Mutating a nanobody against UPF0235 protein H6Q46_301

The target is the bacterial UPF0235 protein H6Q46_301: MNQKKNLQANLEAPKTITLEIRAHESGVTFPVIVQPRSKKNGVVGFSEGALKVKVTAPPVEGAANEALIELLSQTLRIRKSNIEILKMKTSRRKLIHCKGISVNEMKSFIKIIEP

The starting nanobody, numbered sequentially along its chain: EVQLLESGGGLVQAGDSLRLSCAASGRTSRIGGMGWFRQAPGKEREFVAAINFIDGDTYYADSVKGRFTISRDNAKNTVYLQMNSLKPEDTAIYYCAALRFLIEGLITNLRGYQYWGQGTQVTVSS

Predicted structure:
């Protein structure tokens, strides 16, 4: 299966949300799924309404969280101080808050990754 | 909200050199990189060169490696394309482009670029 197509058709109705973006304060929130111990840092795609990323850091909370913040800062070109992990639903699934980026900018980001 | 202005195009002879400039203005603090693409008559727009603003890494199409050099004036958000040993095959409209987002593998891909200049003509005669 191609990694760029993380969504899989099944017998249920199609899922329509690529990334669950919400406006929040002077920015946005969205969920992220983190794949640790990868060979390279990077954006993988989308899965279950979340942005899927890979990081080289081991699956230790502090290391993986710092790698995530660094990757998002570089990818989205916003300062690390404007990125916050609001909730850690699981060791890999996090709710992220980014200040200084709009919903429309995030929609443009989605289109670049999955045109 | 980002404007790109190319300059430096013109008519030259094969073997000559030419330097293109691209000045970025507007909301430039979020630009992640800049590059050059070109389009010859009847052809698709193709990648030429790019520079990543975070690490300074440069990227070149195989057809221009060793002849073209991209550089950046950090103070002005201006990039340059030094084109040496020009060939008739280099004749094209050259477009400056800028990345809003830095995504693995897209700095050399037209799809990764959100901001575009109007283009400057380069014509290389034999």
């Amino acid at each position: 299966m191609n990694q760029k197509k993380n969504l899989q058709a099944n017998l249920e109705a199609p899922k329509t949300i690529t990334l669950e973006i919400r406006a929040h304060e002077s920015g946005v929130t969205f969920p992220v799924i983190v794949q640790p111990r990868s060979k390279k840092n990077g954006v993988v795609g989308f899965s279950e309404g979340a942005l899927k990323v890979k990081v080289t850091a081991p699956p230790v909370e502090g290391a993986a969280n710092e790698a995530l913040i660094e990757l998002l800062s570089q990818t989205l070109r916003i300062r690390k101080s404007n990125i916050e992990i609001l909730k850690m639903k699981t060791s890999r699934r996090k709710l992220i808050h980014c200040k200084g980026i709009s919903v429309n900018e995030m929609k443009s980001f989605i289109k670049i990754i999955e045109p | 909200e980002v404007q790109l202005l190319e300059s430096g195009g013109g008519l030259v002879q094969a073997g000559d050199s030419l330097r293109l400039s691209c000045a970025a203005s507007g909301r430039t603090s979020r630009i992640g990189g800049m590059g050059w693409f070109r389009q010859a008559p009847g052809k698709e727009r193709e990648f030429v060169a790019a520079i990543n603003f975070i690490d300074g890494d440069t990227y070149y199409a195989d057809s221009v490696k060793g002849r073209f050099t991209i550089s950046r004036d950090n103070a002005k958000n201006t990039v340059y394309l030094q084109m040496n040993s020009l060939k008739p095959e280099d004749t094209a409209i050259y477009y400056c482009a800028a990345l809003r987002f830095l995504i693995e593998g897209l700095i050399t891909n037209l799809r990764g670029y959100q901001y575009w200049g109007q283009g400057t003509q380069v014509t290389v005669s034999s």

All structures here, and all verdicts on whether a mutation strengthens, weakens or preserves binding, are computed rather than measured.

Mutant 1. Ile54→Ser/Asp55→Ser, in the nanobody's CDR2, is predicted to improve binding. Ile54 rests against target Gln74 and Arg77, whereas the smaller serine hydrogen-bonds to that glutamine. Position 55 has no lasting contact before or after, and binder Ile103 loses touch with target Ile112. Either the new hydrogen bond or the removal of a negative charge could account for the gain. This mutant becomes the current lead.

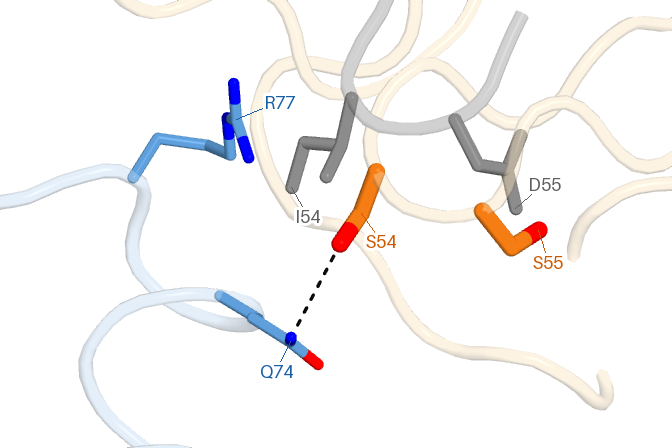
Ile54→Ser/Asp55→Ser beside target Gln74 and Arg77, with old side chains gray, new ones orange and target residues blue. Each close-up shows one of several predicted models, with close polar atoms joined by dashes; the text goes by what most predictions agree on, which may be fewer bonds.

Mutant 2. With Leu110→Glu/Arg111→Lys in CDR3, predicted affinity decreases relative to the current lead. Binder Arg111 hydrogen-bonds to the backbone of target Ile112 and lies against target Pro115. Lysine keeps that bond, adds one to the backbone of target Glu114, and leans on target Ile112 instead of the proline. Binder Leu106 loses its contact with that isoleucine, while binder Ile103 regains one. Position 110 makes no stable contact either way, so the cause is unclear.

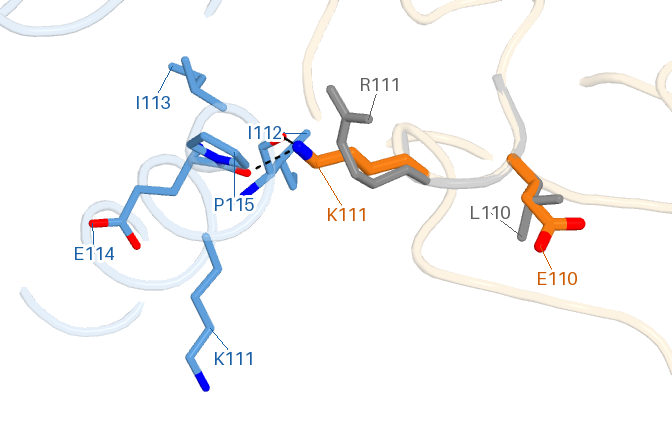
Leu110→Glu/Arg111→Lys near target Ile112, Glu114 and Pro115.

Mutant 3. Ser54→Val/Gln114→Arg is expected to help. Valine trades the serine's hydrogen bond for packing against target Gln74 and Arg77. In CDR3, Gln114 rests on target Ile112, while its replacement only grazes target Ser108. A small branched side chain may suit the nonpolar stems of the target's glutamine and arginine, though neither mutation is tested alone. The current lead now carries Val54, Ser55 and Arg114.

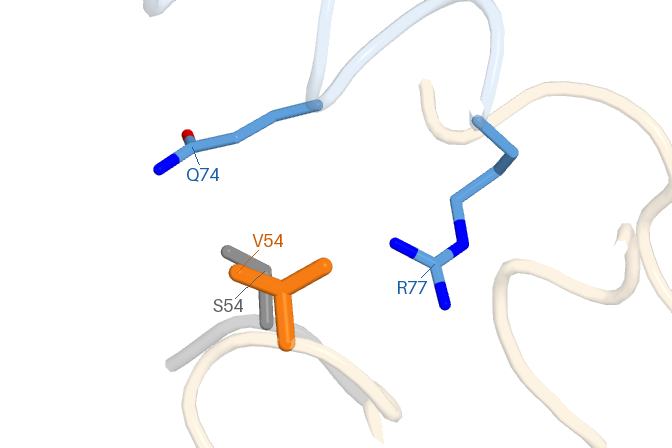
Ser54→Val beside target Gln74 and Arg77.

Mutant 4. Arg30→Asn/Val54→Gln brings a predicted loss. Arg30, in CDR1, forms a salt bridge with target Glu105 and a hydrogen bond to the backbone of target Gly100. The short, neutral asparagine makes neither and merely brushes target Arg77. Binder Gln54 still meets target Gln74 and hydrogen-bonds to target Arg77, so position 30 seems the likelier source of the loss.

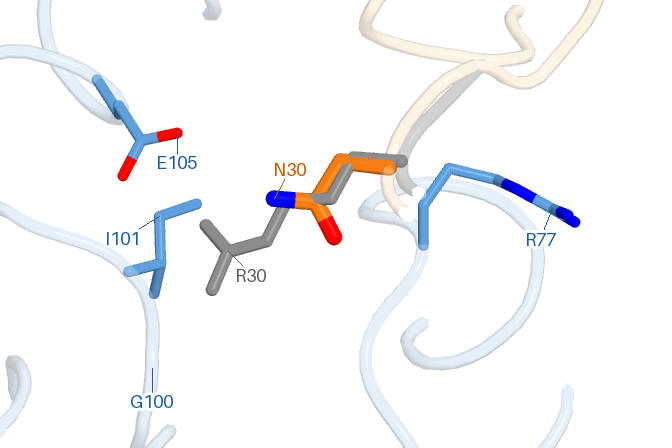
Arg30→Asn with target Arg77, Gly100 and Glu105.

Mutant 5. Phe101→Tyr/Leu102→Lys, in CDR3, is predicted to impair binding severely. In the current lead, Phe101 nestles among the target's helical residues Leu76, Ser108, Phe109 and Ile112, and binder Leu102 pairs backbone to backbone with target Thr75. The mutant cannot be placed reliably on the target, so its contacts are unknown. Tyrosine's hydroxyl may be costly to bury in this largely nonpolar patch, or the added charge may interfere.

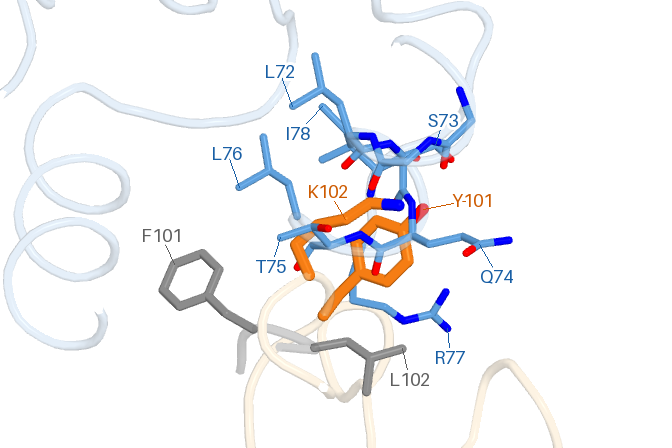
Phe101→Tyr/Leu102→Lys laid onto the current lead's pose, near target Thr75, Leu76 and Arg77.

Mutant 6. Ile31→Val/Arg111→Tyr is expected to hurt. Position 31, in CDR1, keeps its hydrogen bond to target Arg77, which makes sense because the bond comes from the backbone. Binder Tyr111, however, replaces neither the arginine's bond to target Ile112 nor its contact with target Pro115. Releasing this end of the target probably explains the loss.

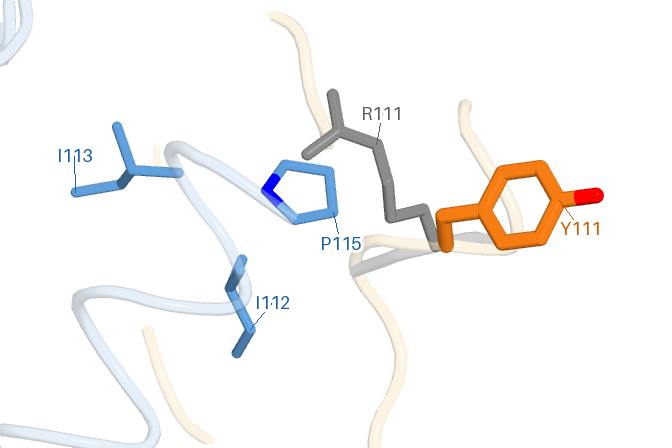
Arg111→Tyr near target Ile112, Ile113 and Pro115.

Mutant 7. For Ile103→Met/Arg114→Leu, both in CDR3, predicted affinity decreases. Ile103 sits against target Phe109 and Ile113, and the longer methionine also reaches target Val43 and Thr75. Binder Leu114 meets target Ile112, and binder Glu104 gains a salt bridge to target Lys40. Meanwhile, binder Ile31 loses its bond to target Arg77 and binder Val54 leaves target Gln74. Contacts gained in one loop may come at the expense of the fit of the others.

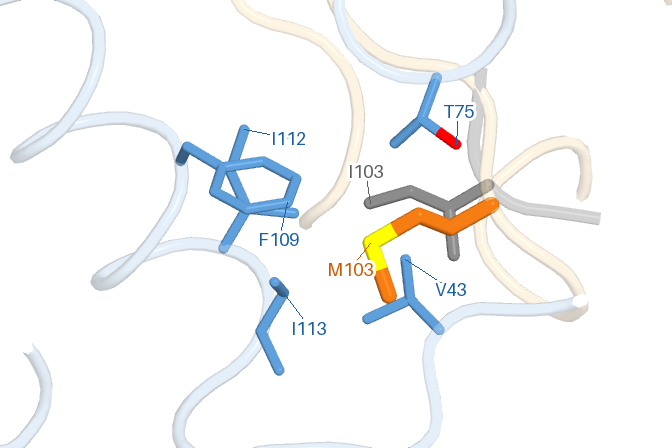
Ile103→Met among target Val43, Thr75, Phe109 and Ile113.

Mutant 8. Arg30→Lys/Arg100→Gln is predicted to impair binding. Arg100, in CDR3, hydrogen-bonds to the backbone of target Leu76 and, like binder Arg30, forms a salt bridge with target Glu105. Glutamine makes only glancing contacts. Lysine keeps the bond to target Gly100 but loses the salt bridge despite its charge, and binder Ile31 loses its backbone bond. Leaving the target glutamate without either partner is a plausible cause.

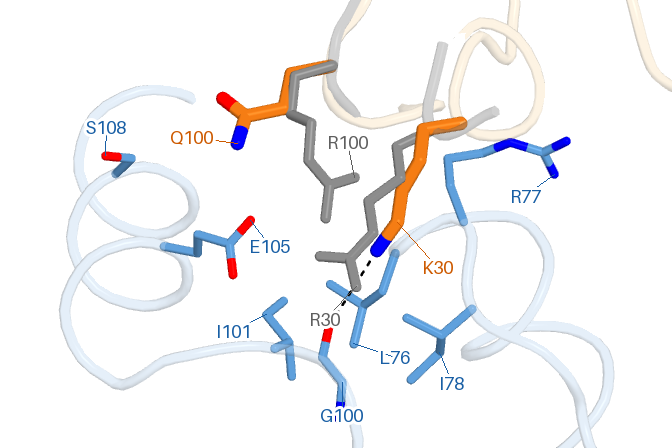
Arg30→Lys/Arg100→Gln with target Leu76, Gly100 and Glu105.

Mutant 9. Arg100→Met/Arg114→His gives a large predicted loss. Methionine is long but lacks arginine's charge and hydrogen-bond donors, and it only skims target Thr75 and Arg77. Histidine gives up a faint contact with target Ser108. Elsewhere, binder Arg30 bonds to the backbone of target Leu76, binder Leu102 rests on target Arg77, and binder Glu104 pairs with target Lys40. These additions apparently cannot replace what Arg100 provides.

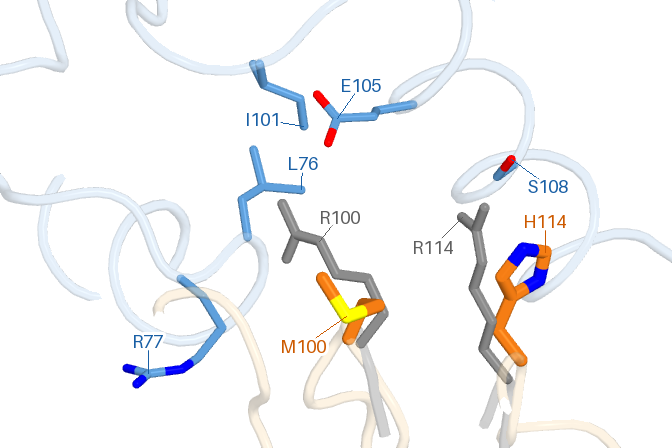
Arg100→Met/Arg114→His near target Leu76, Arg77, Glu105 and Ser108.

Mutant 10. With Arg30→Trp/Arg100→Phe, predicted affinity decreases sharply, and no trustworthy bound arrangement emerges. Both arginines that pair with target Glu105 become bulky, uncharged aromatics. Such rings are presumably poor partners for a carboxylate and the backbone carbonyls around it.

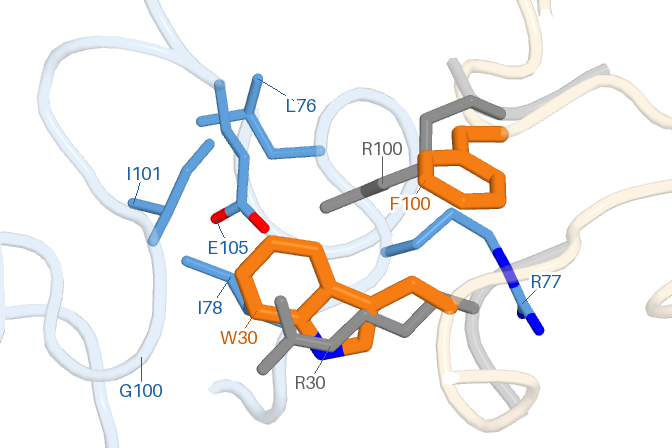
Arg30→Trp/Arg100→Phe with target Leu76, Gly100 and Glu105.

Mutant 11. Ile31→Tyr/Ile103→Glu is expected to hurt greatly. The modelled complex is too uncertain to read, leaving only the old contacts as a guide. Glutamate puts a charge where isoleucine meets the nonpolar target Phe109 and Ile113, which is likely unfavorable. The bulky tyrosine could also disturb the backbone bond from binder position 31 to target Arg77.

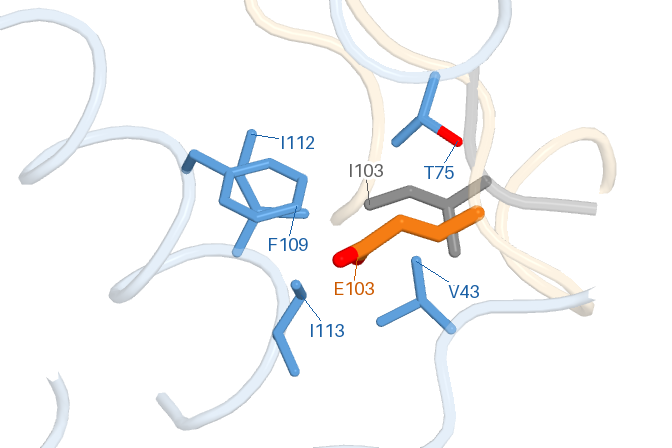
Ile103→Glu laid onto the current lead's pose, near target Phe109, Ile112 and Ile113.

Mutant 12. Phe101→Thr/Ile103→Leu leads to a steep predicted loss, with no dependable placement on the target. Threonine is probably too small and polar to cover target Leu76, Phe109 and Ile112 as the phenyl ring does. Leucine keeps binder position 103 nonpolar, but its different branching may contribute too.

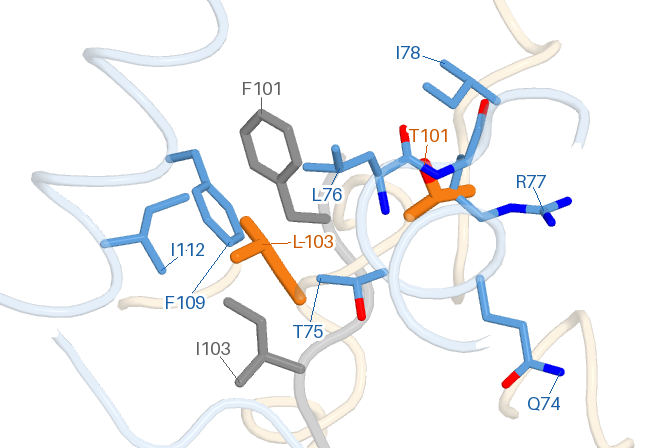
Phe101→Thr/Ile103→Leu superimposed on the current lead's pose, with target Leu76, Phe109 and Ile112.

Mutant 13. Phe101→Trp/Ile103→Thr is predicted to impair binding greatly, and the new contacts cannot be established. Both original side chains lean on target Phe109. Tryptophan may be too large for the phenylalanine's space, while threonine offers less nonpolar surface than isoleucine. Keeping an aromatic ring at binder position 101 is not enough in this pairing.

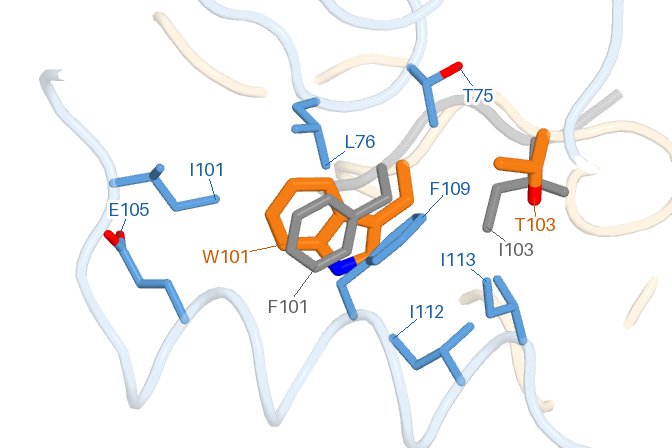
Phe101→Trp/Ile103→Thr among target Leu76, Phe109, Ile112 and Ile113.

Mutant 14. Under Phe101→His/Arg111→Ile, predicted affinity decreases steeply, and how the mutant would sit is unresolved. Histidine offers the target's hydrophobic patch a smaller, more polar ring. Isoleucine's side chain cannot supply the arginine's hydrogen bond to the backbone of target Ile112. Both mutations may therefore weaken the grip of CDR3.

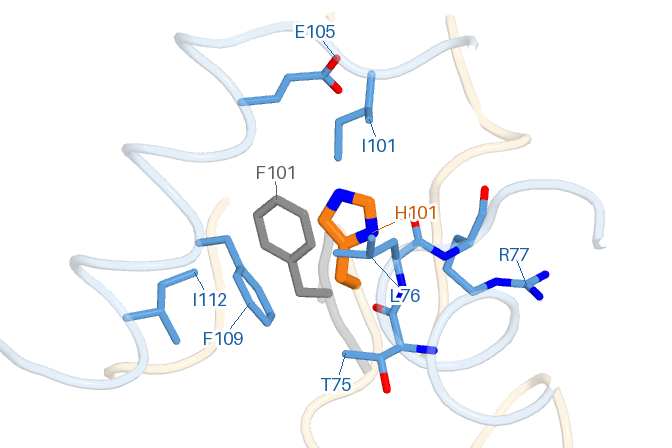
Phe101→His laid onto the current lead's pose, near target Leu76, Phe109 and Ile112.

Mutant 15. Ser29→Asp/Leu106→Gly is expected to hurt badly. Position 29, in CDR1, just brushes target Arg77 as either residue. In CDR3, glycine removes the leucine's contact with target Ile112, and its neighbors rearrange. Binder Ile103 leaves target Phe109, binder Phe101 exchanges target Ser108 for target Ile101, and binder Arg111 moves its hydrogen bond from target Ile112 to target Lys111. Binder Glu104 pairs with target Lys40. The spread of changes suggests that Leu106 helps hold the loop in shape.

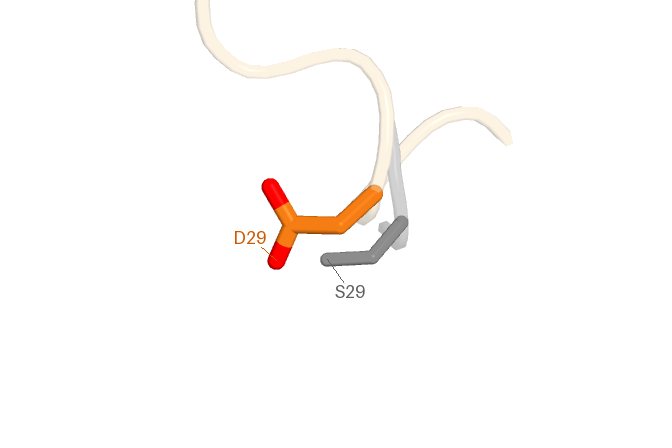
Ser29→Asp, with no target residue close enough to be drawn.

Mutant 16. Val54→Thr/Arg111→Lys yields a predicted loss. Threonine stays against target Gln74 and hydrogen-bonds to target Arg77 instead of packing against it. As in mutant 2, lysine bonds to the backbones of target Ile112 and Glu114 but lets go of target Pro115. The recurrence hints that arginine's broad, flat end suits this site better, although threonine could share the blame.

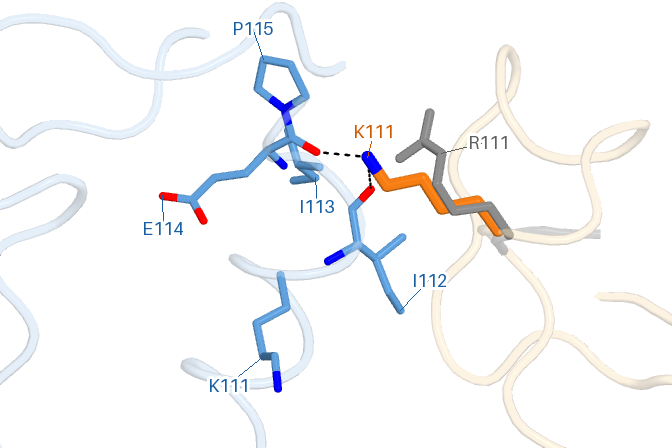
Arg111→Lys beside target Ile112, Glu114 and Pro115.

Mutant 17. Val54→Gln/Arg100→His is predicted to impair binding severely. Glutamine makes the same contacts as in mutant 4. Histidine, shorter than arginine and mostly neutral, loses the bond to target Leu76 and only grazes target Arg77 and Glu105. Binder Arg30 picks up bonds to the backbones of target Leu76 and Arg77, while binder Ile31 loses its own bond. As in mutant 9, Arg30 seems unable to cover for the missing Arg100.

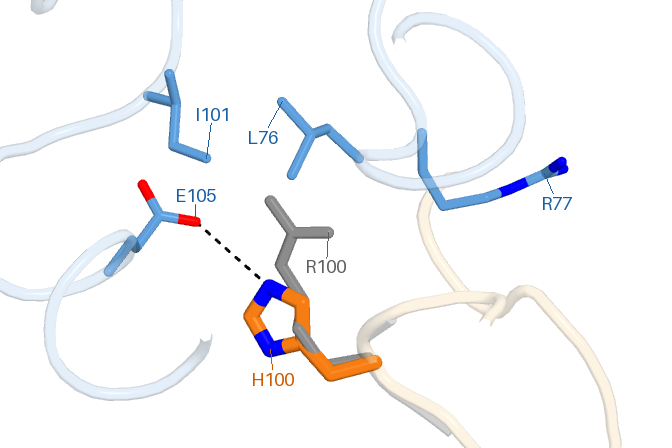
Arg100→His near target Leu76, Arg77 and Glu105.

Mutant 18. Arg100→Pro/Leu102→Phe produces a large predicted loss, without a credible model of the complex. Proline cannot make the arginine's bonds to target Leu76 and Glu105. It also restricts the backbone, which may distort the stretch that presents binder Phe101 and pairs with target Thr75. The effect of the larger side chain at binder position 102 cannot be separated out.

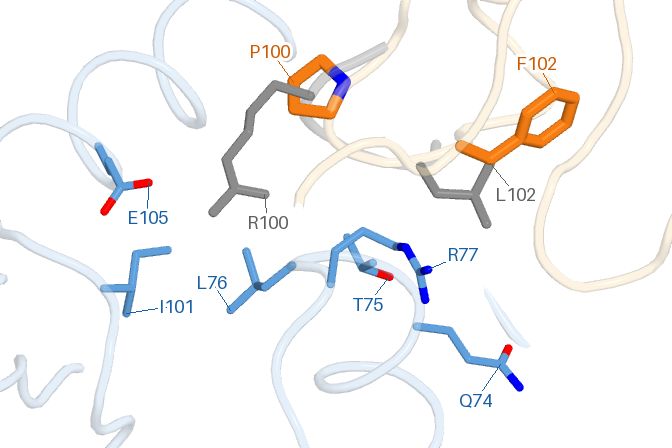
Arg100→Pro/Leu102→Phe superimposed on the current lead's pose, with target Thr75, Leu76 and Glu105.

The best design overall is mutant 3, which differs from the start by Ile54→Val/Asp55→Ser/Gln114→Arg and shows a large predicted gain over it. Its interface is modelled with confidence, and its sequence is: EVQLLESGGGLVQAGDSLRLSCAASGRTSRIGGMGWFRQAPGKEREFVAAINFVSGDTYYADSVKGRFTISRDNAKNTVYLQMNSLKPEDTAIYYCAALRFLIEGLITNLRGYRYWGQGTQVTVSS

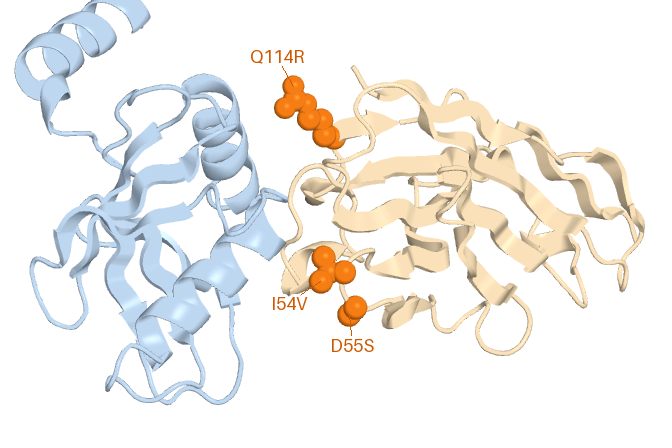
The final complex, with the target pale blue, the nanobody pale orange and side chains that differ from the start as orange spheres.

Because the mutations come in pairs, preferences at single positions remain inferences. The predictions favor a hydrophobic CDR3, with Phe101, Ile103 and Leu106 covering the target patch formed by Leu76, Phe109, Ile112 and Ile113. Around that patch they favor three binder arginines. Arg30 and Arg100 each reach both target Glu105 and the target backbone, while Arg111 holds the backbone of target Ile112 and rests on target Pro115. Binder positions 31 and 102 contribute backbone hydrogen bonds, so their side chains probably need to preserve loop shape. Position 54 is more accommodating: serine and valine both appear in predicted gains, with valine against target Gln74 and Arg77 in the best design.

The predictions disfavor replacing binder Phe101, even with another aromatic, making position 103 polar, stripping the side chain from position 106, or giving up any of those three arginines. They favor keeping this core intact over adding contacts elsewhere, such as the salt bridge to target Lys40.